# A nanobody against a GAF domain-containing protein from Nostocales

Target sequence: MEKTAELTYPLTVNDTVFPHFVLENLLSVLLDCIRQVMNVDTITILLPTKSGQQLAVCATIGLEEEIVEAVRIPIGQGFAGRIAASGKQMIVDDLSKVEVVSPILRNKGIQSMIGVPLLLKEGASGVFHVGTFRHCEFTKDDVQRLQLVGDRIGSAIEPFVTDILET

Starting nanobody, numbered sequentially along the chain: QVQLVESGGGSVQAGGSLRLSCAASGVIDGINVMGWFRQAPGKQREFVAAINVPTGRTYYADSVKGRFTITRDNAKNTMYLQMDSLKPEDTAVYYCNATETDEDGKPYSYWGQGTQVTVSS

Predicted starting complex, target first:
Amino acid sequence: MEKTAELTYPLTVNDTVFPHFVLENLLSVLLDCIRQVMNVDTITILLPTKSGQQLAVCATIGLEEEIVEAVRIPIGQGFAGRIAASGKQMIVDDLSKVEVVSPILRNKGIQSMIGVPLLLKEGASGVFHVGTFRHCEFTKDDVQRLQLVGDRIGSAIEPFVTDILET
Amino acid sequence: QVQLVESGGGSVQAGGSLRLSCAASGVIDGINVMGWFRQAPGKQREFVAAINVPTGRTYYADSVKGRFTITRDNAKNTMYLQMDSLKPEDTAVYYCNATETDEDGKPYSYWGQGTQVTVSS
């Protein structure tokens, strides 16, 4: 049965609650498709908070507890935070050897990850990452494919992220 | 391959100021982000501040934002942490950190040995 690919993050545009379920459904379907095509177990989009100092999970398959627990990742710390701070892609073959801020992520059983920056307007950077419960030697092609997808996602969600950042 | 040396720690009364320095040497051309972390006795190491080396963009933990300022002197390859309005809760060993990502996307992290900051009430 469906493993709750639903997105629960509400969006507000011009003081009006946007019909969030349309965006949630589209992202959920897209993320699940990418997860299956790339043969990965988790897939997550993080966006910068209004202050620009932290990341929050916007959408995920596999790390839904991070949304429920309102996990925040300092930009500059850990896997996702360092991607956002540097603007550089990362490949991690063994996650146990890399700092991770979220105890939910640490304890999920993820062994390998790749992540890419989500480039947004105003110089802000989100993060798009995938992970596997098995050891996986991700290639440069895998990272490049993830980045291409991330660029399209970033362009599509940019108008909503800008409104969130301003509020 | 990268060496980081902190300096500037010491003891100060609450409300006072200190400036920490972190000098980077070795093969430093690949360093993307530098930052400060701290660890109080019996606590886990926590993030304080970071700076993107190429762009100069800065990031701060909520607990220090508005009181601490991270800067970098590119010519000297030295990062600074200006700590103002110090509180007893800021007492910790402060560590300099630098990270790079190689051409294959693999991350590397380097740490200094730490410098003690003690803030008396």
């Amino acid at each position: 049965m469906e493993k709750t690919a639903e997105l629960t993050y509400p969006l507000t545009v011009n003081d009006t609650v946007f019909p969030h379920f349309v965006l949630e459904n589209l992202l959920s379907v897209l993320l699940d498709c990418i997860r299956q095509v790339m043969n990965v177990d988790t897939i997550t989009i993080l966006l910068p908070t209004k202050s620009g100092q932290q990341l929050a999970v916007c959408a995920t398959i596999g790390l839904e507890e991070e949304i429920v627990e309102a996990v925040r990742i300092p930009i500059g710390q850990g896997f996702a935070g360092r991607i956002a701070a540097s603007g550089k892609q990362m490949i991690v073959d063994d996650l146990s050897k890399v700092e991770v801020v979220s105890p939910i992520l640490r304890n999920k059983g993820i062994q390998s990850m790749i992540g890419v920056p989500l480039l947004l307007k105003e110089g802000a950077s989100g993060v798009f990452h995938v992970g596997t419960f098995r050891h996986c030697e991700f290639t440069k092609d895998d990272v490049q494919r993830l980045q291409l997808v991330g660029d399209r996602i970033g362009s599509a969600i940019e108008p909503f992220v800008t409104d969130i950042l301003e509020t | 391959q990268v060496q980081l040396v902190e300096s500037g720690g010491g003891s100060v009364q609450a409300g006072g100021s200190l400036r920490l320095s972190c000098a980077a040497s070795g093969v430093i051309d690949g360093i993307n982000v530098m930052g400060w972390f701290r660890q109080a006795p019996g606590k886990q190491r926590e993030f304080v501040a970071a700076i993107n080396v190429p762009t100069g963009r800065t990031y701060y933990a909520d607990s220090v934002k508005g009181r601490f300022t991270i800067t970098r002197d590119n010519a000297k390859n030295t990062m600074y942490l200006q700590m103002d309005s110090l509180k007893p809760e800021d007492t910790a060993v402060y560590y300099c950190n630098a990270t790079e990502t190689d051409e294959d996307g693999k991350p590397y992290s380097y740490w200094g040995q730490g410098t003690q900051v003690t803030v008396s009430s």

All structures and effects described here come from a prediction model, and real binding may differ.

## CDR3 and the target's charged side chains

The nanobody's Lys106, in CDR3, lies against target Ile91 and forms a salt bridge with target Asp93. Should Lys106→Arg be considered a downgrade?

No, it is a predicted upgrade, and this candidate becomes the parent, the design that further mutations build on. Arginine keeps both interactions, while two contacts with target lysines fade elsewhere. The contacts alone do not explain the gain.

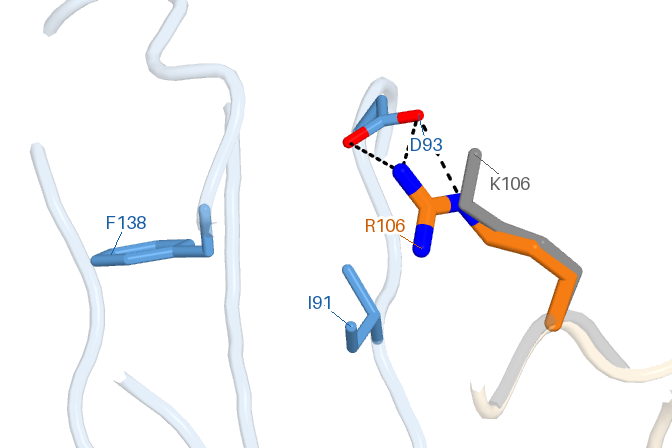
Lys106→Arg beside target Ile91, Asp93 and Phe138, with the old side chain gray, the new one orange and target residues blue. Only one of the repeated predictions is pictured each time, with dashes for its possible hydrogen bonds; some don't hold up in repeat predictions, and the text doesn't count them.

In CDR2, Tyr59 rests on target Ile75 and Ala85, while Asn97 in CDR3 hydrogen-bonds to target Arg82. Is Tyr59→Phe + Asn97→Arg likely to gain or lose affinity?

It is predicted to lose a great deal, and the parent stays. No reliable binding pose emerges. Placing an arginine beside target Arg82 may cause repulsion, but the loss of the tyrosine hydroxyl could also matter.

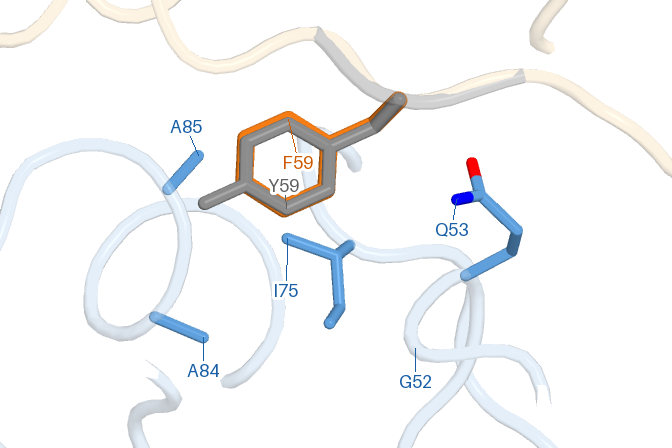
Tyr59→Phe laid onto the parent's pose, near target Gln53, Ile75 and Ala85.

Two CDR3 residues make only glancing contact: Thr101 with target Lys88, Gln89 and Met90, and Ser109 with target Arg82. Would we regret ordering Thr101→Val + Ser109→Asp?

No, predicted binding improves greatly, and both mutations enter the parent. Val101 settles against target Lys88, and Asp109 forms a salt bridge with the helical Arg82. Pairing that positive charge is a plausible source of the gain, though this candidate cannot separate the two mutations.

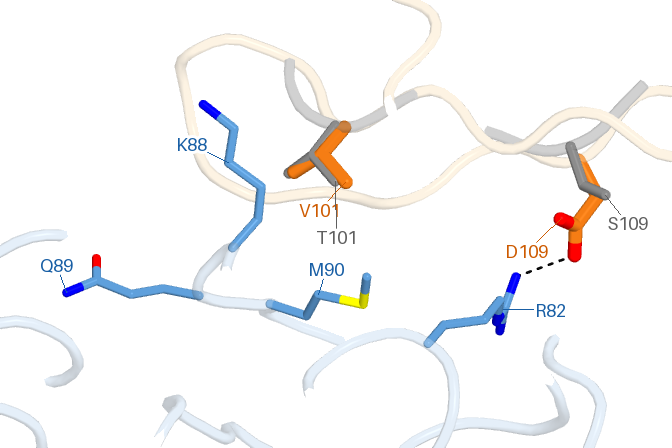
Thr101→Val + Ser109→Asp with target Arg82, Lys88, Gln89 and Met90.

The parent's Arg106 touches target Ile91 and pairs with Asp93, and its Asp109 pairs with target Arg82. Would Arg106→Glu + Asp109→Ser count as affinity maturation?

No, modelled affinity erodes severely, and the parent is kept. The model cannot place this candidate with confidence. The mutations remove both salt bridges and would put a negative charge near target Asp93, so poorer charge matching is the likely cause.

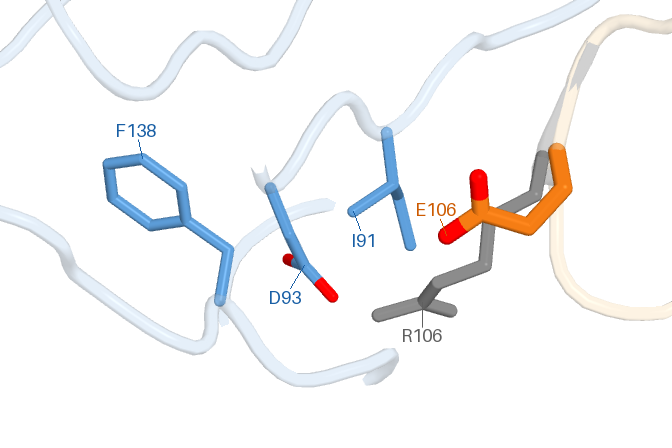
Arg106→Glu near target Ile91, Asp93 and Phe138.

## The CDR loops along the target's helix and strand

The nanobody's Tyr59 covers target Ile75 in a loop and Ala85 in a helix. Is Tyr59→Arg worth trying?

Probably not: predicted binding falls steeply, so tyrosine stays. No dependable pose is found. As this is a single mutation, the effect belongs to position 59, where the nonpolar target patch probably suits a ring much better than a charged side chain.

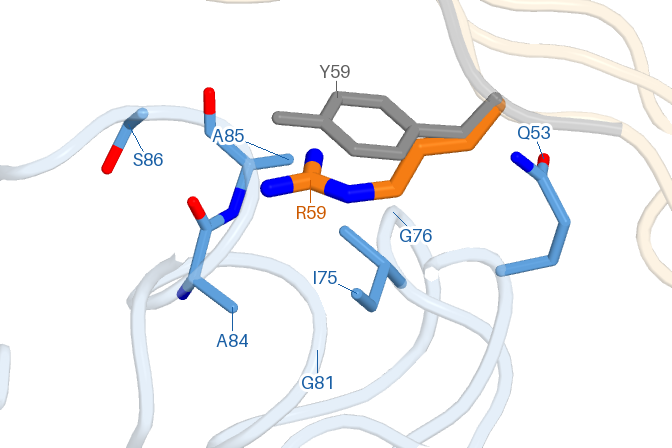
Tyr59→Arg laid onto the parent's pose, near target Ile75, Ala84 and Ala85.

In CDR3, Asp104 forms a salt bridge with target Lys140, and Pro107 sits on the target strand at Met90 and Val92. Is Asp104→Glu + Pro107→Ile a step down from the parent?

Yes, a large predicted one, and neither mutation is kept. Glu104 still touches target Lys140 but loses the salt bridge. Ile107 keeps proline's contacts, reaches target Val98 and adds a backbone hydrogen bond with Ile91. Elsewhere some contacts appear, but the nanobody's Val33 leaves target Ala85 and Ser86. The reshaped loop may be shifting the whole fit.

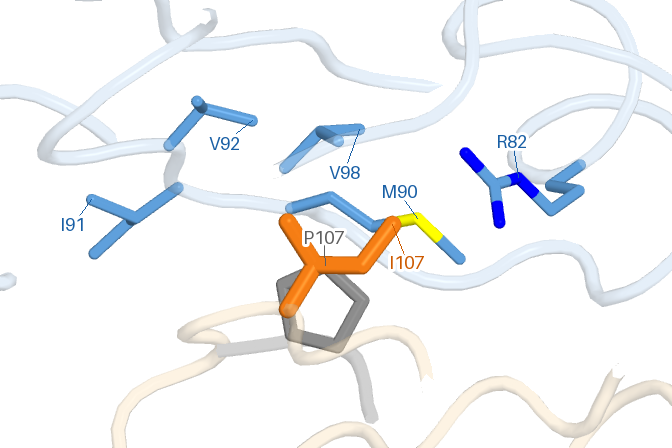
Pro107→Ile with target Met90, Ile91, Val92 and Val98.

Asn52 in CDR2 hydrogen-bonds to the backbone of target Ala85, and Gly105 in CDR3 makes a backbone-to-backbone hydrogen bond with target Ile91. Which way should Asn52→Tyr + Gly105→Glu move affinity?

Far downward, the model predicts, leaving the parent in place. The candidate has no convincing pose. Tyrosine may be too bulky to replace asparagine against the helix, or glutamate may bring charge to a largely nonpolar spot.

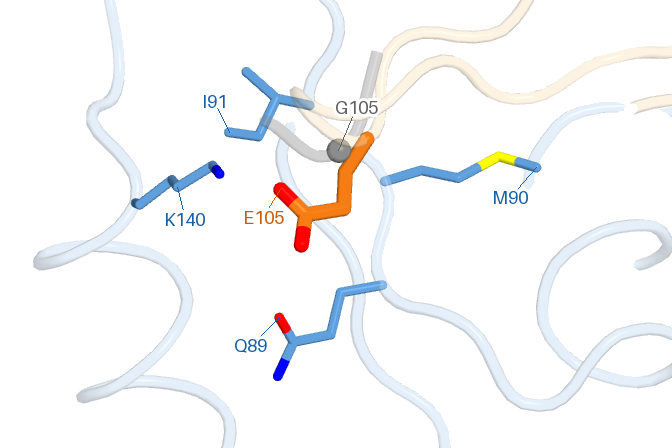
Gly105→Glu near target Gln89, Met90, Ile91 and Lys140.

Asn32 in CDR1 leans on target Lys88, and Pro107 in CDR3 on target Met90 and Val92. Is Asn32→Gln + Pro107→Gly an order we would regret?

Probably, since predicted binding gets worse, and the parent stands. Gln32 keeps target Lys88 and adds Ser86, but Gly107 only brushes Ile91. Framework Lys65 also loses contact with target Gln53. Giving up proline's nonpolar surface and stiffness is the likelier cost, though it is not tested alone.

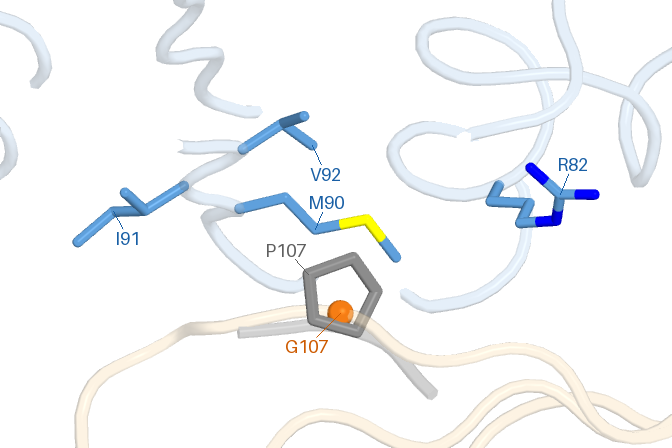
Pro107→Gly beside target Met90, Ile91 and Val92.

Within CDR3, Thr99 touches target Arg82, and Gly105 holds target Ile91 through its backbone. Does Thr99→Phe + Gly105→Phe mature affinity?

Yes, predicted affinity rises, and this candidate is the new parent. Phe99 spans target Arg82 and Met90. Phe105 retains the backbone bond and spreads across target Gln89, Met90, Ile91, Lys140 and Val143. Hydrogen bonds also appear from the nanobody's Asn97 to target Arg82, and from its Glu103 backbone to target Lys140. The rings probably bury nonpolar surface that the small residues left open, although neither can be credited individually.

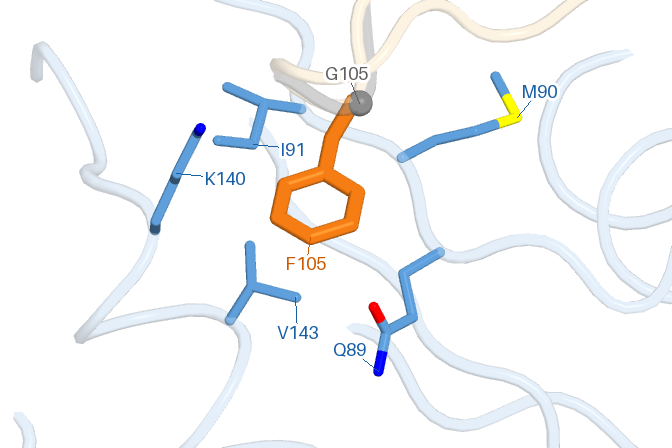
Gly105→Phe among target Gln89, Met90, Ile91, Lys140 and Val143.

## Contacts around the target's loops

Arg57 in CDR2 hydrogen-bonds to the backbone of target Glu122 and Gly123, while Val101 in CDR3 lies against target Lys88 and Met90. Is Arg57→Phe + Val101→Leu worth making?

Not for binding: little change is expected, so the parent remains. Phe57 finds no lasting contact, Leu101 touches the same residues as valine, and the nanobody's Arg106 gains a hydrogen bond to the backbone of target Phe138. Arg57's bonds seem dispensable, unless the other changes offset their loss.

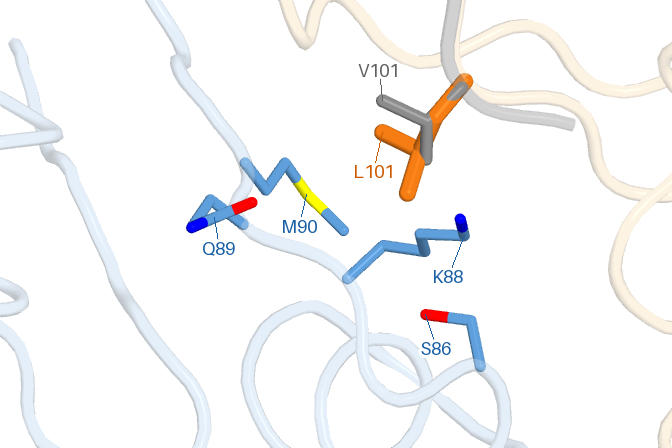
Val101→Leu with target Ser86, Lys88, Gln89 and Met90.

The parent's Asn32 meets the target loop at Lys88. Should Asn32→His be considered a downgrade?

No, it is essentially a lateral move in the predictions and is not carried forward. Histidine keeps the same contact, while the nanobody's Arg57 loses its bond to target Glu122. Lying against a flexible lysine probably demands no exact shape.

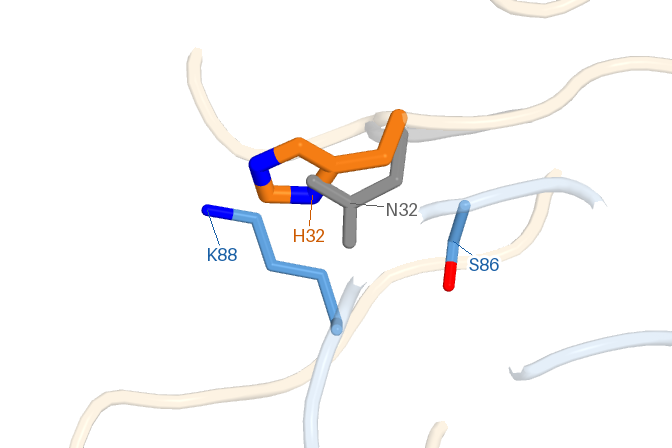
Asn32→His near target Ser86 and Lys88.

In CDR3, the Glu103 backbone hydrogen-bonds to target Lys140, and Arg106 contacts target Ile91 and pairs with Asp93. Would Glu103→Gln + Arg106→Asn gain or lose affinity?

Likely neither: computed affinity holds, as does the parent. Gln103 keeps the backbone bond, which needs no particular side chain. Asn106 loses the salt bridge and only grazes target Ile91. That bridge therefore looks optional in this parent, even though arginine outdid lysine earlier.

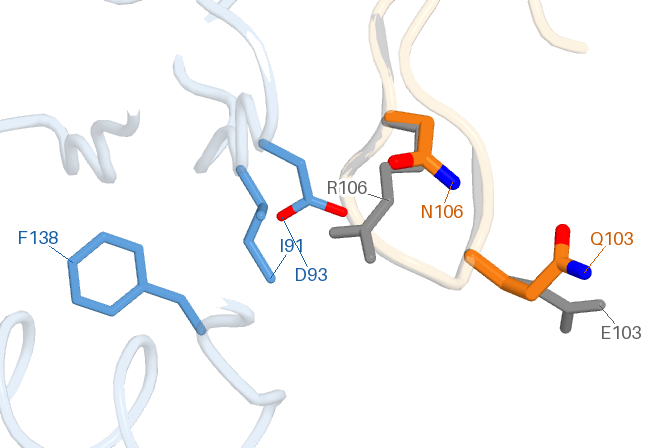
Glu103→Gln + Arg106→Asn, shown with target Ile91, Asp93 and Phe138.

The nanobody's Tyr59 sits on target Ile75 and Ala85, and its Glu103 backbone bonds to target Lys140. Would ordering Tyr59→Met + Glu103→Trp be cause for regret?

Probably; binding is predicted to worsen, and both mutations are dropped. Met59 keeps both contacts. Trp103 lies against target Lys140 without the hydrogen bond, and neighboring Asp104 loses some contact with that lysine. The nanobody's Arg57 trades target Glu122 for Ala84. Methionine may cover its patch less well than a ring, or tryptophan may disturb the loop.

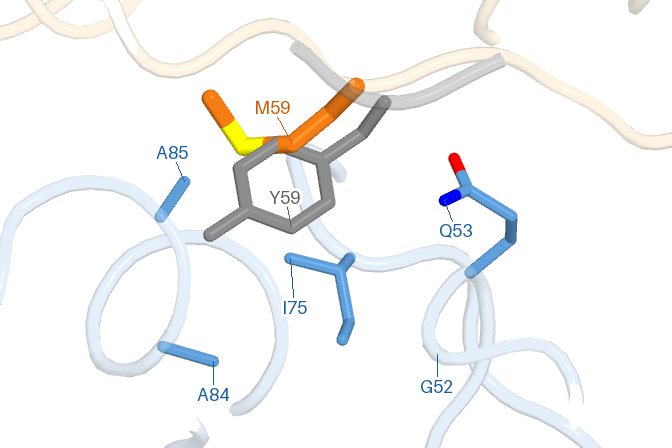
Tyr59→Met near target Gln53, Ile75 and Ala85.

Thr58 in CDR2 makes only faint contact with target Gln53. Is Thr58→Trp an affinity-maturing mutation?

No, predicted affinity stays flat, and threonine is retained. Even tryptophan scarcely reaches target Gln53, suggesting that this side chain points away from any surface it could usefully cover.

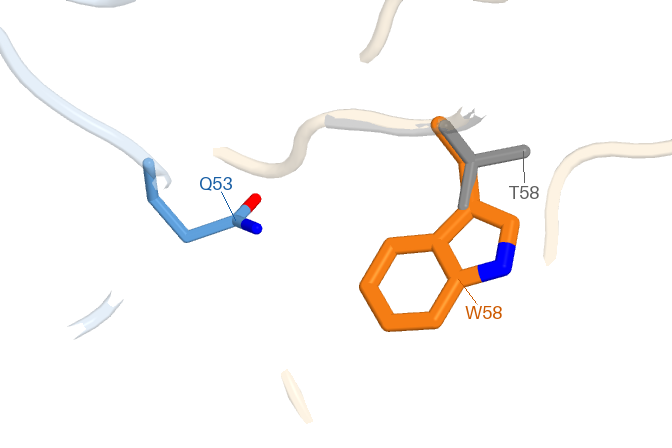
Thr58→Trp beside target Gln53.

The nanobody's Asn32 rests against the positively charged target Lys88. Is Asn32→Asp worthwhile?

Not for binding, where no real change is expected, so the parent continues. Aspartate keeps the contact and adds a salt bridge. If the pair is exposed to water, the attraction may do little more than repay the cost of partly desolvating both charges.

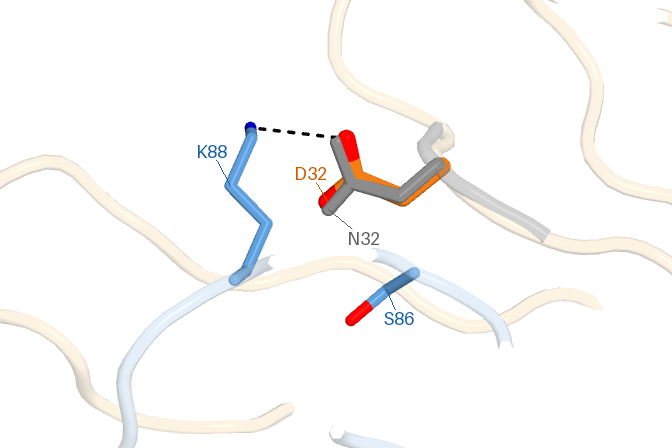
Asn32→Asp with target Ser86 and Lys88.

The parent's Tyr59 covers target Ile75 and Ala85, and its Phe99 covers target Arg82 and Met90. Would Tyr59→Trp + Phe99→Tyr be a downgrade?

No, the model rates it about level, and the parent is unchanged. Trp59 covers the same patch. Tyr99 keeps phenylalanine's contacts, reaches target Ser86 and hydrogen-bonds to the backbone of Arg82. Both positions appear to tolerate these aromatic swaps, with no net return from the added contacts.

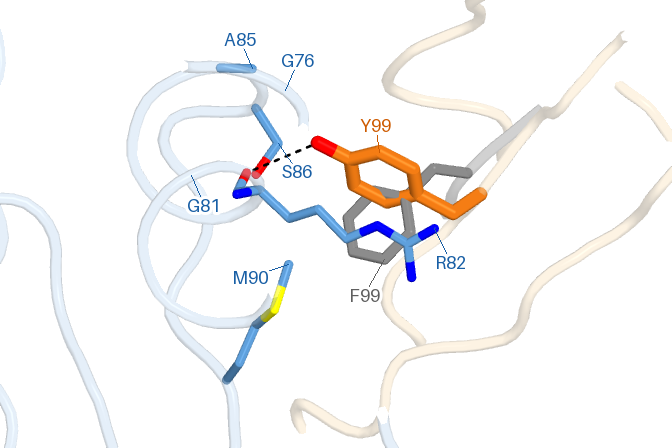
Phe99→Tyr with target Arg82, Ala85, Ser86 and Met90.

The nanobody's Val101 lies against target Lys88 and Met90. Is Val101→Thr, a return to the starting residue, likely to gain or lose affinity?

Probably neither; predicted affinity holds and valine stays. Threonine only skims target Lys88 and Gln89, so close packing here seems to add little. This points to Ser109→Asp as the main source of the pair's earlier gain, although the parent has changed since then.

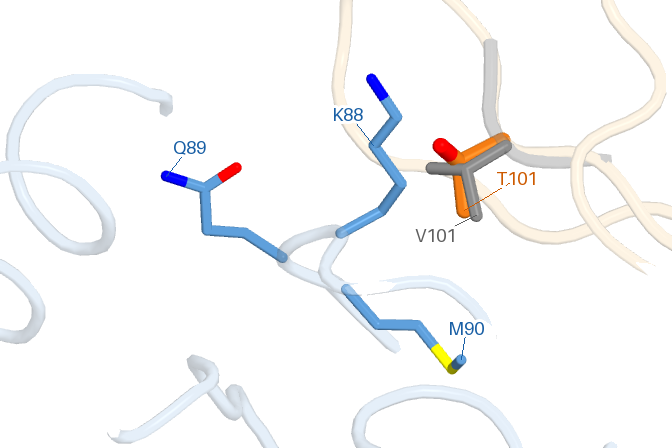
Val101→Thr near target Lys88, Gln89 and Met90.

## What this target wants from a binder

The best design carries Thr99→Phe + Thr101→Val + Gly105→Phe + Lys106→Arg + Ser109→Asp, all in CDR3. It has a confidently modelled interface and is predicted to bind far better than the starting nanobody.

Final sequence: QVQLVESGGGSVQAGGSLRLSCAASGVIDGINVMGWFRQAPGKQREFVAAINVPTGRTYYADSVKGRFTITRDNAKNTMYLQMDSLKPEDTAVYYCNAFEVDEDFRPYDYWGQGTQVTVSS

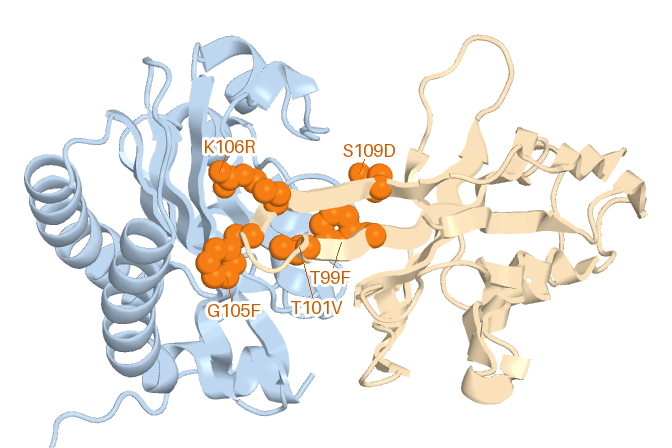
The final complex, with the target pale blue, the nanobody pale orange and the side chains that differ from the start as orange spheres.

The predictions favor a CDR3 that covers the target strand from Met90 to Val92 and meets the charges beside it. On the nanobody, that means aromatic rings at 99 and 105, proline at 107, Asp109 facing target Arg82 and Asp104 facing target Lys140. In CDR2, they favor tyrosine or tryptophan at 59, over target Ile75 and Ala85. Nanobody positions 32, 57, 58 and 101 tolerate several substitutions, and 106 accepts neutral asparagine.

The clearest thing to avoid is arginine at nanobody position 59. The predictions also argue against placing like charges near target Arg82 or Asp93, replacing the nanobody's Asn52 or Pro107, and putting glutamate at 105, though each of these was tried only alongside another mutation. An extra salt bridge or hydrogen bond does not by itself ensure better predicted binding.